# Designing a minibinder against a protein-tyrosine-phosphatase

How can a helical binder grip a surface made mostly of loops? This site on a protein-tyrosine-phosphatase from Pseudomonadota mixes exposed backbone and charged side chains with prolines and tyrosines. Any polar group that a binder covers gives up water and needs something in return.

All structures and binding outcomes here were computed, not measured, and reflect a model's judgement of the interface.

Target sequence: MTKLLMVCMGNICRSPMAQAVAQKMAVEAGLAKQLHFDSAGTHAHHAGERPDPRAETTLSSRGYDAKRIRSRKIVLQDFERFDLILAMDSSNLTDLRRICPPPHLNKVRLFLDFADGITETEVPDPYYGNLAGFDRVLDLCEAGAGGLVKRWGSPNYTL

Starting binder sequence: SREERIEILEEALDIVLDYKRAYHMKASELIDQGESQEAIQRAERKAEIYRIIYRALYDELQALE

Backbone model:
């Protein structure tokens, strides 16, 4: 079982969307027993909340489900427990590296490092925008999650 | 009882979150409608007030659990 943690600032928009997309793609690829996905925030501002309603609506419109996800702040044990910790943007990456124990720094990567065929390196924060911003986030989540699932579906792939 | 207080807090959390979520959705609608930055910011400030209330109630619930 490989464990992957998606991380944004508040854990109500980007990282729950990435988690929900990756989980569904792993199930569809027959990898549900090999891959475990979770999400967390760098901050606790939204701890306990369901995903943002705009994220839920956007996910639902493309057949994804995040209704069991609840916001939580990342804890130090996550850096040991997870094999990859995937930052949505460079600000998240900086925050994660600041708190990550040195032996685990190699686990902390940008989520879109795993996407193929796109030039974007970061998932923009949709929090203060309109619904079109959430559609764009979902497109990027599909690209990154697709790349992750494809890599574990290959017998020659290593992290 | 403690269990009753937990149930009441959970209900209050759901109500407050619904208000926060409604004002975030309103802010996005105002953006799409081309409304003033002042109107958009007012909706966002209302959502932020409910987030603060939610967080206070959530912390109280965690202290009981």
């Amino acid at each position: 079982m490989t464990k992957l943690l998606m991380v944004c600032m508040g854990n109500i928009c980007r990282s729950p969307m990435a988690q929900a997309v990756a989980q569904k793609m792993a199930v569809e690829a027959g990898l549900a027993k090999q891959l475990h996905f979770d999400s967390a925030g760098t901050h606790a501002h939204h701890a306990g909340e369901r995903p943002d309603p705009r994220a839920e609506t956007t996910l639902s419109s493309r057949g994804y489900d995040a209704k069991r996800i609840r916001s939580r702040k990342i804890v130090l044990q996550d850096f040991e427990r997870f094999d990859l910790i995937l930052a949505m943007d460079s600000s998240n990456l900086t925050d994660l590296r600041r708190i990550c124990p040195p032996p685990h720094l190699n686990k902390v990567r940008l989520f879109l490092d795993f996407a193929d065929g796109i030039t974007e390196t970061e998932v923009p924060d949709p929090y203060y925008g309109n619904l079109a911003g959430f559609d764009r986030v979902l497109d990027l989540c599909e690209a990154g999650a697709g790349g992750l699932v494809k890599r574990w579906g290959s017998p020659n792939y290593t992290l | 009882s403690r269990e009753e207080r937990i149930e009441i807090l959970e209900e209050a959390l759901d109500i407050v979150l619904d208000y926060k979520r409604a004002y975030h959705m309103k802010a996005s609608e105002l953006i799409d409608q081309g409304e003033s930055q002042e109107a958009i910011q007012r909706a966002e400030r209302k959502a932020e007030i409910y987030r603060i209330i939610y967080r206070a109630l959530y912390d109280e619930l965690q202290a009981l659990e």

The 65-residue binder met the site with two helices. Helix 1 lay against target residues including Glu49, Arg50, Pro53, Arg54, Tyr127 and Asn130. Helix 2 followed the target loop from Ala44 to Glu49 and also reached Tyr128. Every substitution was made in the binder, and each round was built on, and compared with, the best design so far.

1. With p.Glu44Arg in helix 2, predicted binding was essentially unchanged. Both side chains rested against target Tyr128, and arginine added a hydrogen bond to its backbone. Binder Ser28, however, lost its hydrogen bonds to target Arg54 and Gly129, perhaps cancelling the gain. The starting design was retained.

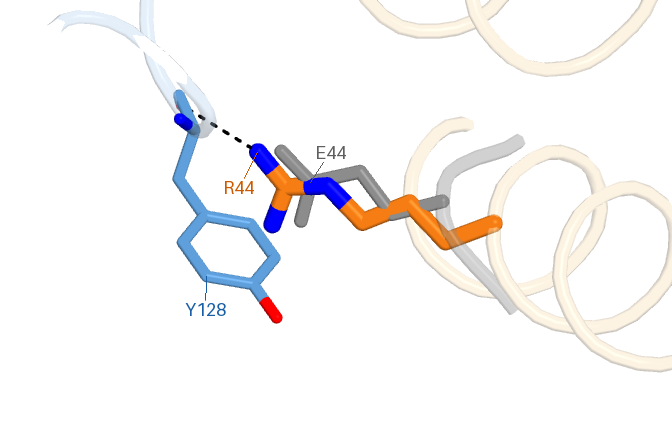
Close-up of p.Glu44Arg beside target Tyr128, with the old side chain gray, the new one orange and the target blue. Only one of the repeated predictions is pictured each time, with dashes for its possible hydrogen bonds; the text goes by what most predictions agree on, which may be fewer bonds.

2. At the same position, p.Glu44Gly reduced predicted binding and was dropped. Glutamate had touched target Tyr128, whereas this variant could not be placed reliably. Glycine offers no side chain for packing and tends to loosen helices, either of which could have contributed.

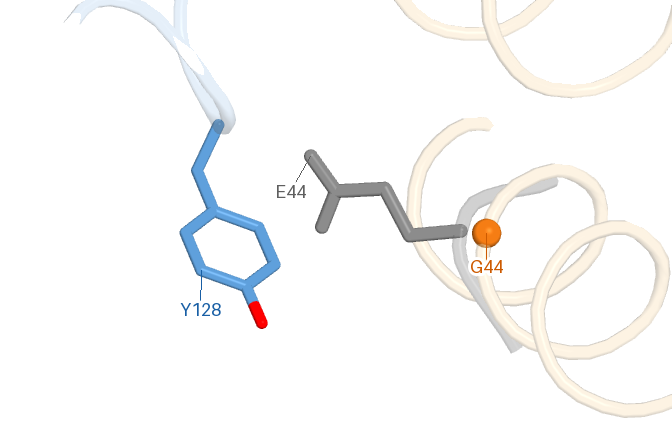
The p.Glu44Gly substitution with target Tyr128.

3. In helix 1, p.Arg21Phe made predicted affinity rise sharply. Arginine had formed a salt bridge with target Glu56 and a hydrogen bond to the Pro51 backbone, but sat close to the positive charge of target Arg50. Phenylalanine lay against target Arg50, Asp52 and Pro53, and binder Lys20 gained a hydrogen bond to target His46. Relief of repulsion and broader packing probably outweighed the lost polar bonds. This became the best design so far.

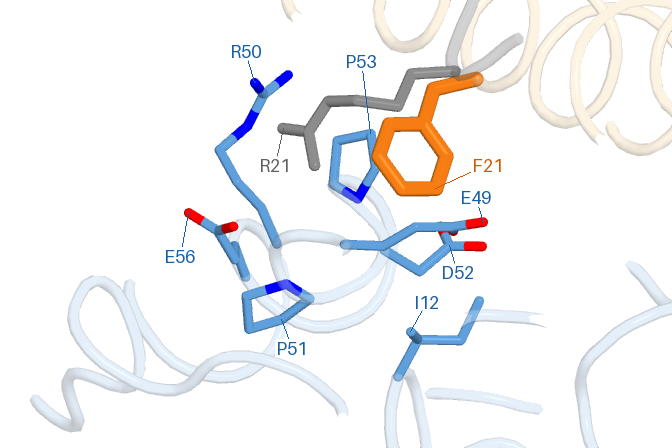
The p.Arg21Phe substitution among target Arg50, Pro51, Asp52, Pro53 and Glu56.

4. Combining p.Leu17Glu, p.Phe21Arg and p.Tyr54Phe sent computed binding far down. In helix 1, Glu17 formed salt bridges with target Arg50 and Arg70, but Arg21 again brought like charge near Arg50. In helix 2, Phe54 lacked tyrosine's hydrogen bond to target Gly48. Binder His24 also let go of target Tyr127. Round 3 made the restored arginine a likely contributor, although the effects were not separated here. None was kept.

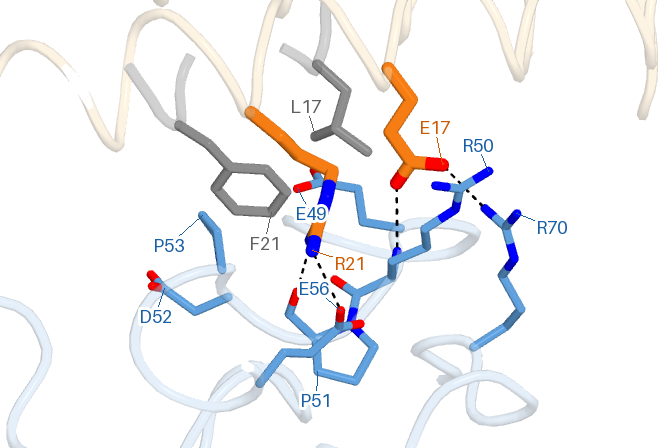
The p.Phe21Arg and p.Leu17Glu substitutions with target Arg50, Pro53, Glu56 and Arg70.

5. Together, p.His24Asp, p.Arg51Leu and p.Tyr58Glu greatly reduced predicted binding and were discarded. His24 in helix 1 had contacted target Arg54 and Tyr127, while Arg51 and Tyr58 in helix 2 had held the target loop from His45 to Gly48. No dependable arrangement of the complex emerged, so the new contacts were unknown and blame could not be divided.

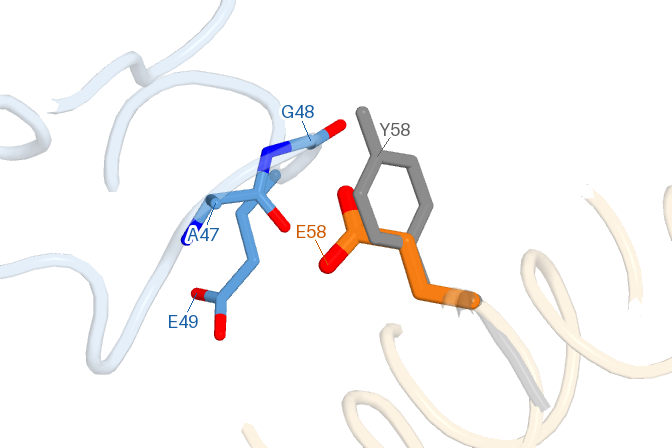
The p.Tyr58Glu substitution, overlaid on the earlier pose, near target Ala47, Gly48 and Glu49.

6. Predicted affinity fell with p.Tyr54His. Tyrosine had covered target Gly48 and Glu49 and hydrogen-bonded to the Gly48 backbone, whereas histidine reached only Glu49. Glycine leaves its backbone open to a flat ring, and the smaller, more polar histidine apparently used that surface less well. Tyr54 stayed.

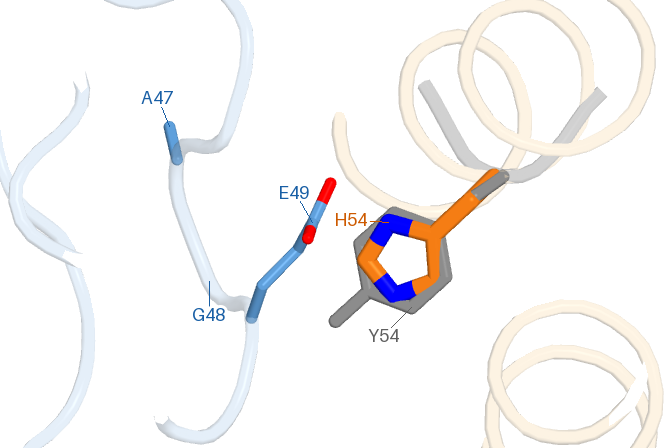
The p.Tyr54His substitution beside target Ala47, Gly48 and Glu49.

7. After p.Phe21Asn, p.Met25Phe and p.Tyr58Arg, computed binding went down steeply. Binder Phe21 and Met25 had packed along the target's Arg50 to Arg54 stretch, and Tyr58 against target Ala47 and Gly48. The variant's placement was too uncertain to interpret, and no single substitution could be held responsible. All were set aside.

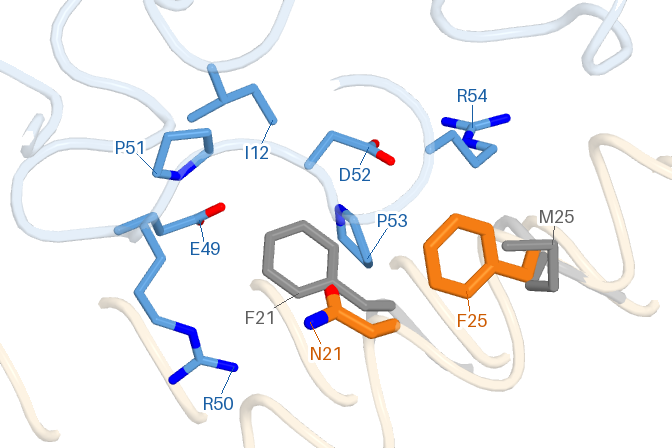
The p.Phe21Asn and p.Met25Phe substitutions, overlaid on the earlier pose, with target Arg50, Asp52, Pro53 and Arg54.

8. The substitution p.Arg51Tyr strongly reduced predicted binding. Arginine had hydrogen-bonded to the backbone of target His45 and leaned on His46; with tyrosine, the binder found no convincing position. A rigid ring may be unable to copy arginine's flexible reach, so Arg51 remained.

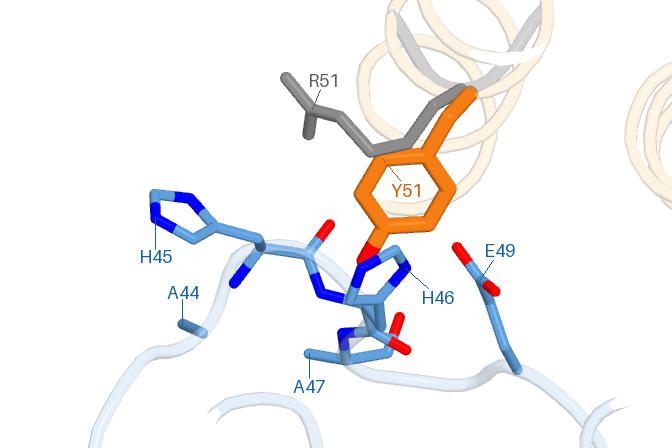
The p.Arg51Tyr substitution, superimposed on the earlier pose, near target His45, His46 and Glu49.

9. Back in helix 1, p.Ser28His caused a large fall in predicted affinity. Serine had hydrogen-bonded to target Arg54 and the Gly129 backbone. Histidine exchanged both bonds for contact with target Tyr128, while binder Ile31 came away from target Gly129 and Asn130. The ring was probably too bulky for this close approach, and serine was kept.

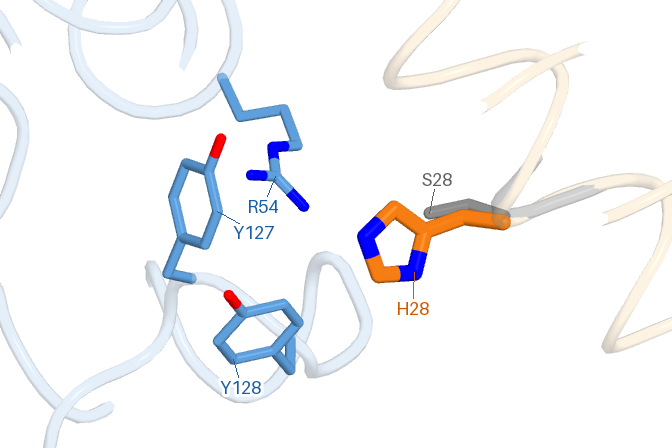
The p.Ser28His substitution with target Arg54, Tyr127 and Tyr128, the old binder overlaid on the new pose.

10. On its own, p.Arg51Leu drove computed binding far down and was rejected. Leucine's side chain cannot replace the hydrogen bond to target His45, and no reliable complex was obtained. This substitution could therefore have sufficed for the loss in round 5, leaving its companions there unjudged.

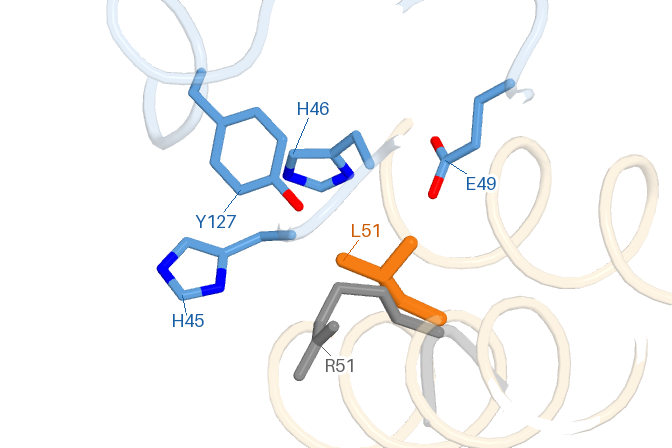
The p.Arg51Leu substitution, overlaid on the earlier pose, with target His45, His46, Glu49 and Tyr127.

11. With p.Glu44Met, predicted binding was greatly reduced. Methionine touched target Tyr128 just as glutamate had, so the contacts did not explain the result. Glu44 stayed.

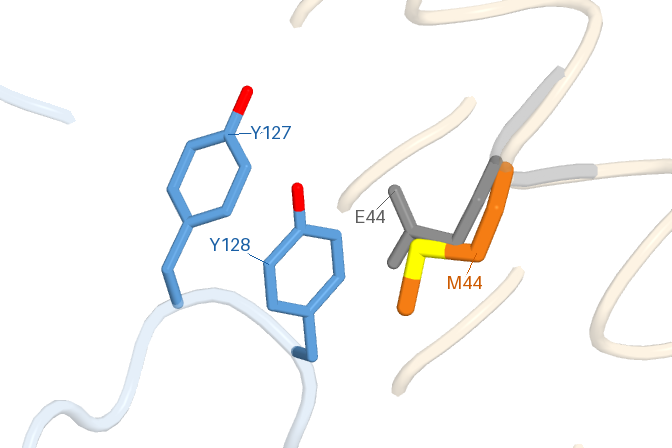
The p.Glu44Met substitution beside target Tyr127 and Tyr128.

12. Predicted affinity fell steeply with p.Tyr54Val, which was not kept. Valine still touched target Glu49 but lost both the packing and the hydrogen bond at Gly48. A new contact between binder Met25 and target Leu131 did not compensate. As in round 6, reaching Gly48 seemed to matter.

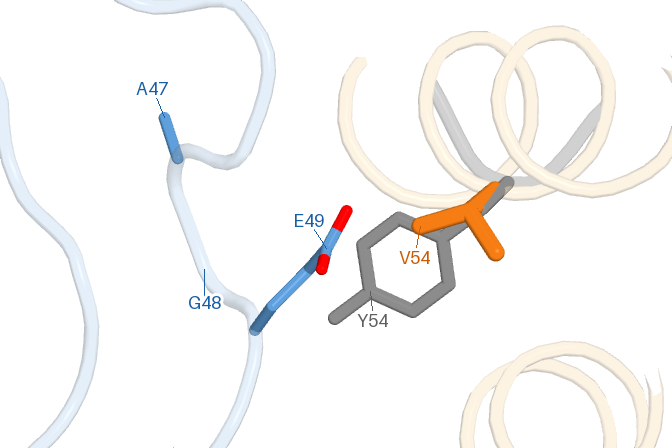
The p.Tyr54Val substitution with target Ala47, Gly48 and Glu49.

13. The substitution p.Arg51Asn took computed binding sharply down and was discarded. Arginine's hold on target His45 and His46 gave way to an unresolved placement. Asparagine can donate hydrogen bonds, so polarity alone appeared insufficient. Alongside tyrosine and leucine, it suggested a need for arginine's reach, its charge or both.

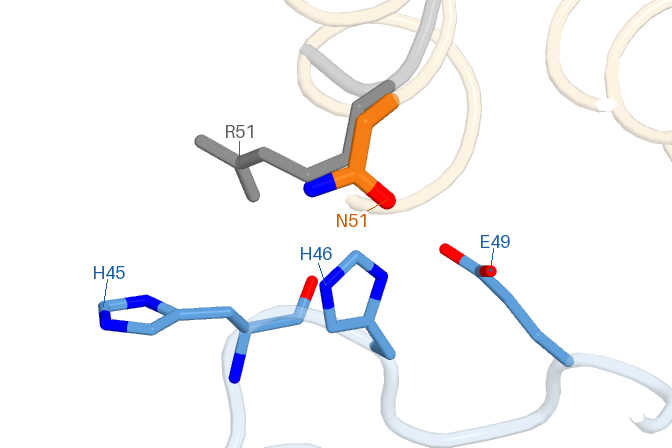
The p.Arg51Asn substitution, superimposed on the earlier pose, near target His45, His46 and Glu49.

14. In helix 2, p.Tyr58Leu left predicted binding much reduced. Tyrosine had lain across target Ala47 and Gly48, which leucine only grazed. Although binder Arg55 gained a hydrogen bond to the target Ala47 backbone, a branched side chain seemed a poor replacement for the longer ring. Tyr58 was retained.

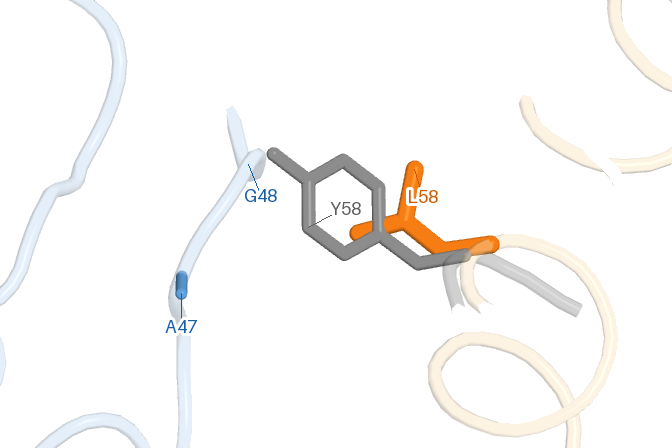
The p.Tyr58Leu substitution beside target Ala47 and Gly48.

15. With p.Ile31Tyr in helix 1, predicted affinity fell a long way. Isoleucine had fitted against target Gly129 and Asn130, whereas tyrosine met only Asn130. This turn may suit a compact side chain better than a long aromatic one. Ile31 stayed.

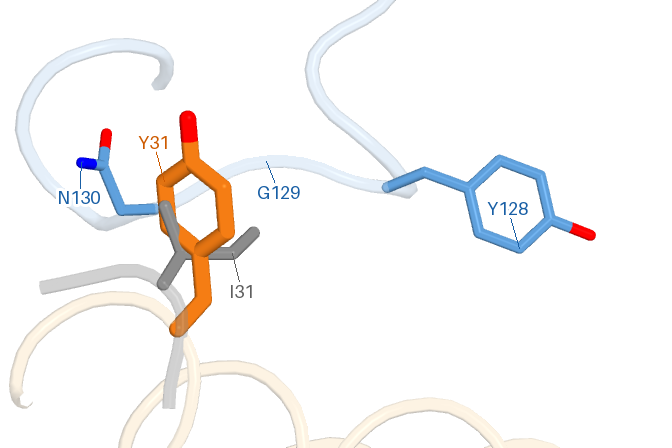
The p.Ile31Tyr substitution with target Tyr128, Gly129 and Asn130.

16. Also in helix 1, p.His24Leu improved predicted binding. Histidine had touched target Arg54 and Tyr127 and hydrogen-bonded to the latter; leucine kept only the Tyr127 packing. The contacts alone did not explain the gain, but leucine is cheaper to remove from water and favors helices, which may have helped. Leu24 joined Phe21 in the best design so far.

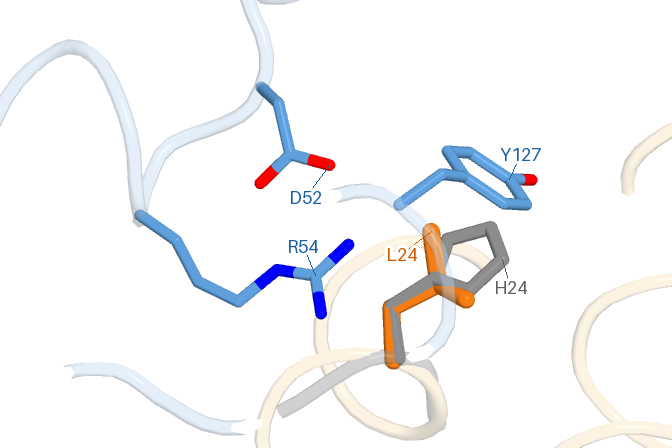
The p.His24Leu substitution among target Asp52, Arg54 and Tyr127.

17. With p.Glu44Phe, p.Tyr54Phe and p.Arg55Gln, all in helix 2, computed binding went up. Phe44 extended the packing from target Tyr128 to Tyr127 as well. Phe54 gave up a hydrogen bond but still covered target Gly48 and Glu49. Gln55 replaced arginine's bond to the target Ala44 backbone with bonds to the His45 and Ala47 backbones, and rested against target His45 and His46. Binder Asp14 also gained a salt bridge to target Arg50. Credit belonged to the combination, which was kept whole.

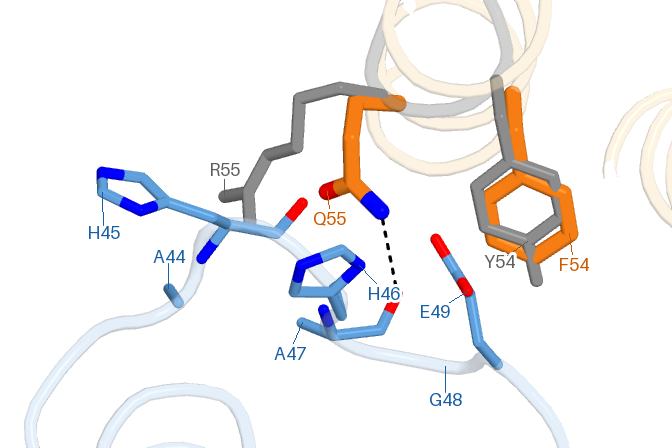
The p.Arg55Gln and p.Tyr54Phe substitutions along the target loop from Ala44 to Glu49.

The round 17 design was the best overall, with predicted binding far above that of the start. It carried p.Arg21Phe, p.His24Leu, p.Glu44Phe, p.Tyr54Phe and p.Arg55Gln.

Final binder sequence: SREERIEILEEALDIVLDYKFAYLMKASELIDQGESQEAIQRAFRKAEIYRIIFQALYDELQALE

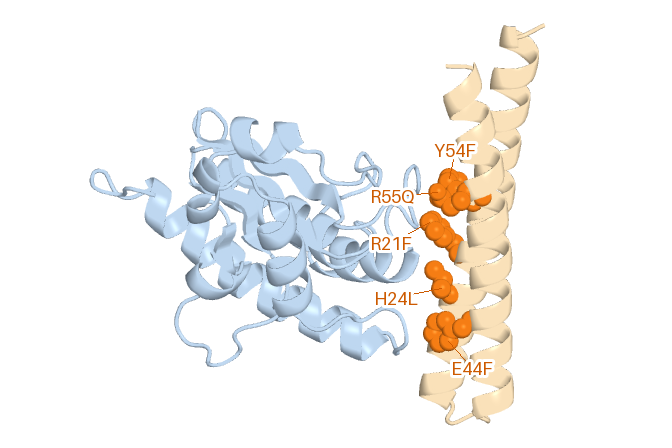
The whole final complex, with the target pale blue, the binder pale orange and side chains that differ from the start as orange spheres.

On binder helix 1, the predictions favored phenylalanine at 21 against target Arg50 and Pro53, leucine at 24 against target Tyr127, and a small hydrogen-bonding serine at 28 with a compact isoleucine at 31 by target Gly129. Binder Asp14 and Asp18 paired with target Arg50, and binder Lys20 with target Glu49, although these positions were never varied.

On binder helix 2, they favored arginine at 51 for the target His45 backbone, and six-membered aromatic rings at 54 and 58 over target Ala47 to Glu49. Binder Phe44, Phe54 and Gln55 were supported only as a set. The predictions argued against positive charge at binder position 21, bulky rings at 28 or 31, glycine or methionine at 44, replacing Arg51, and side chains at 54 or 58 too short to cover target Gly48.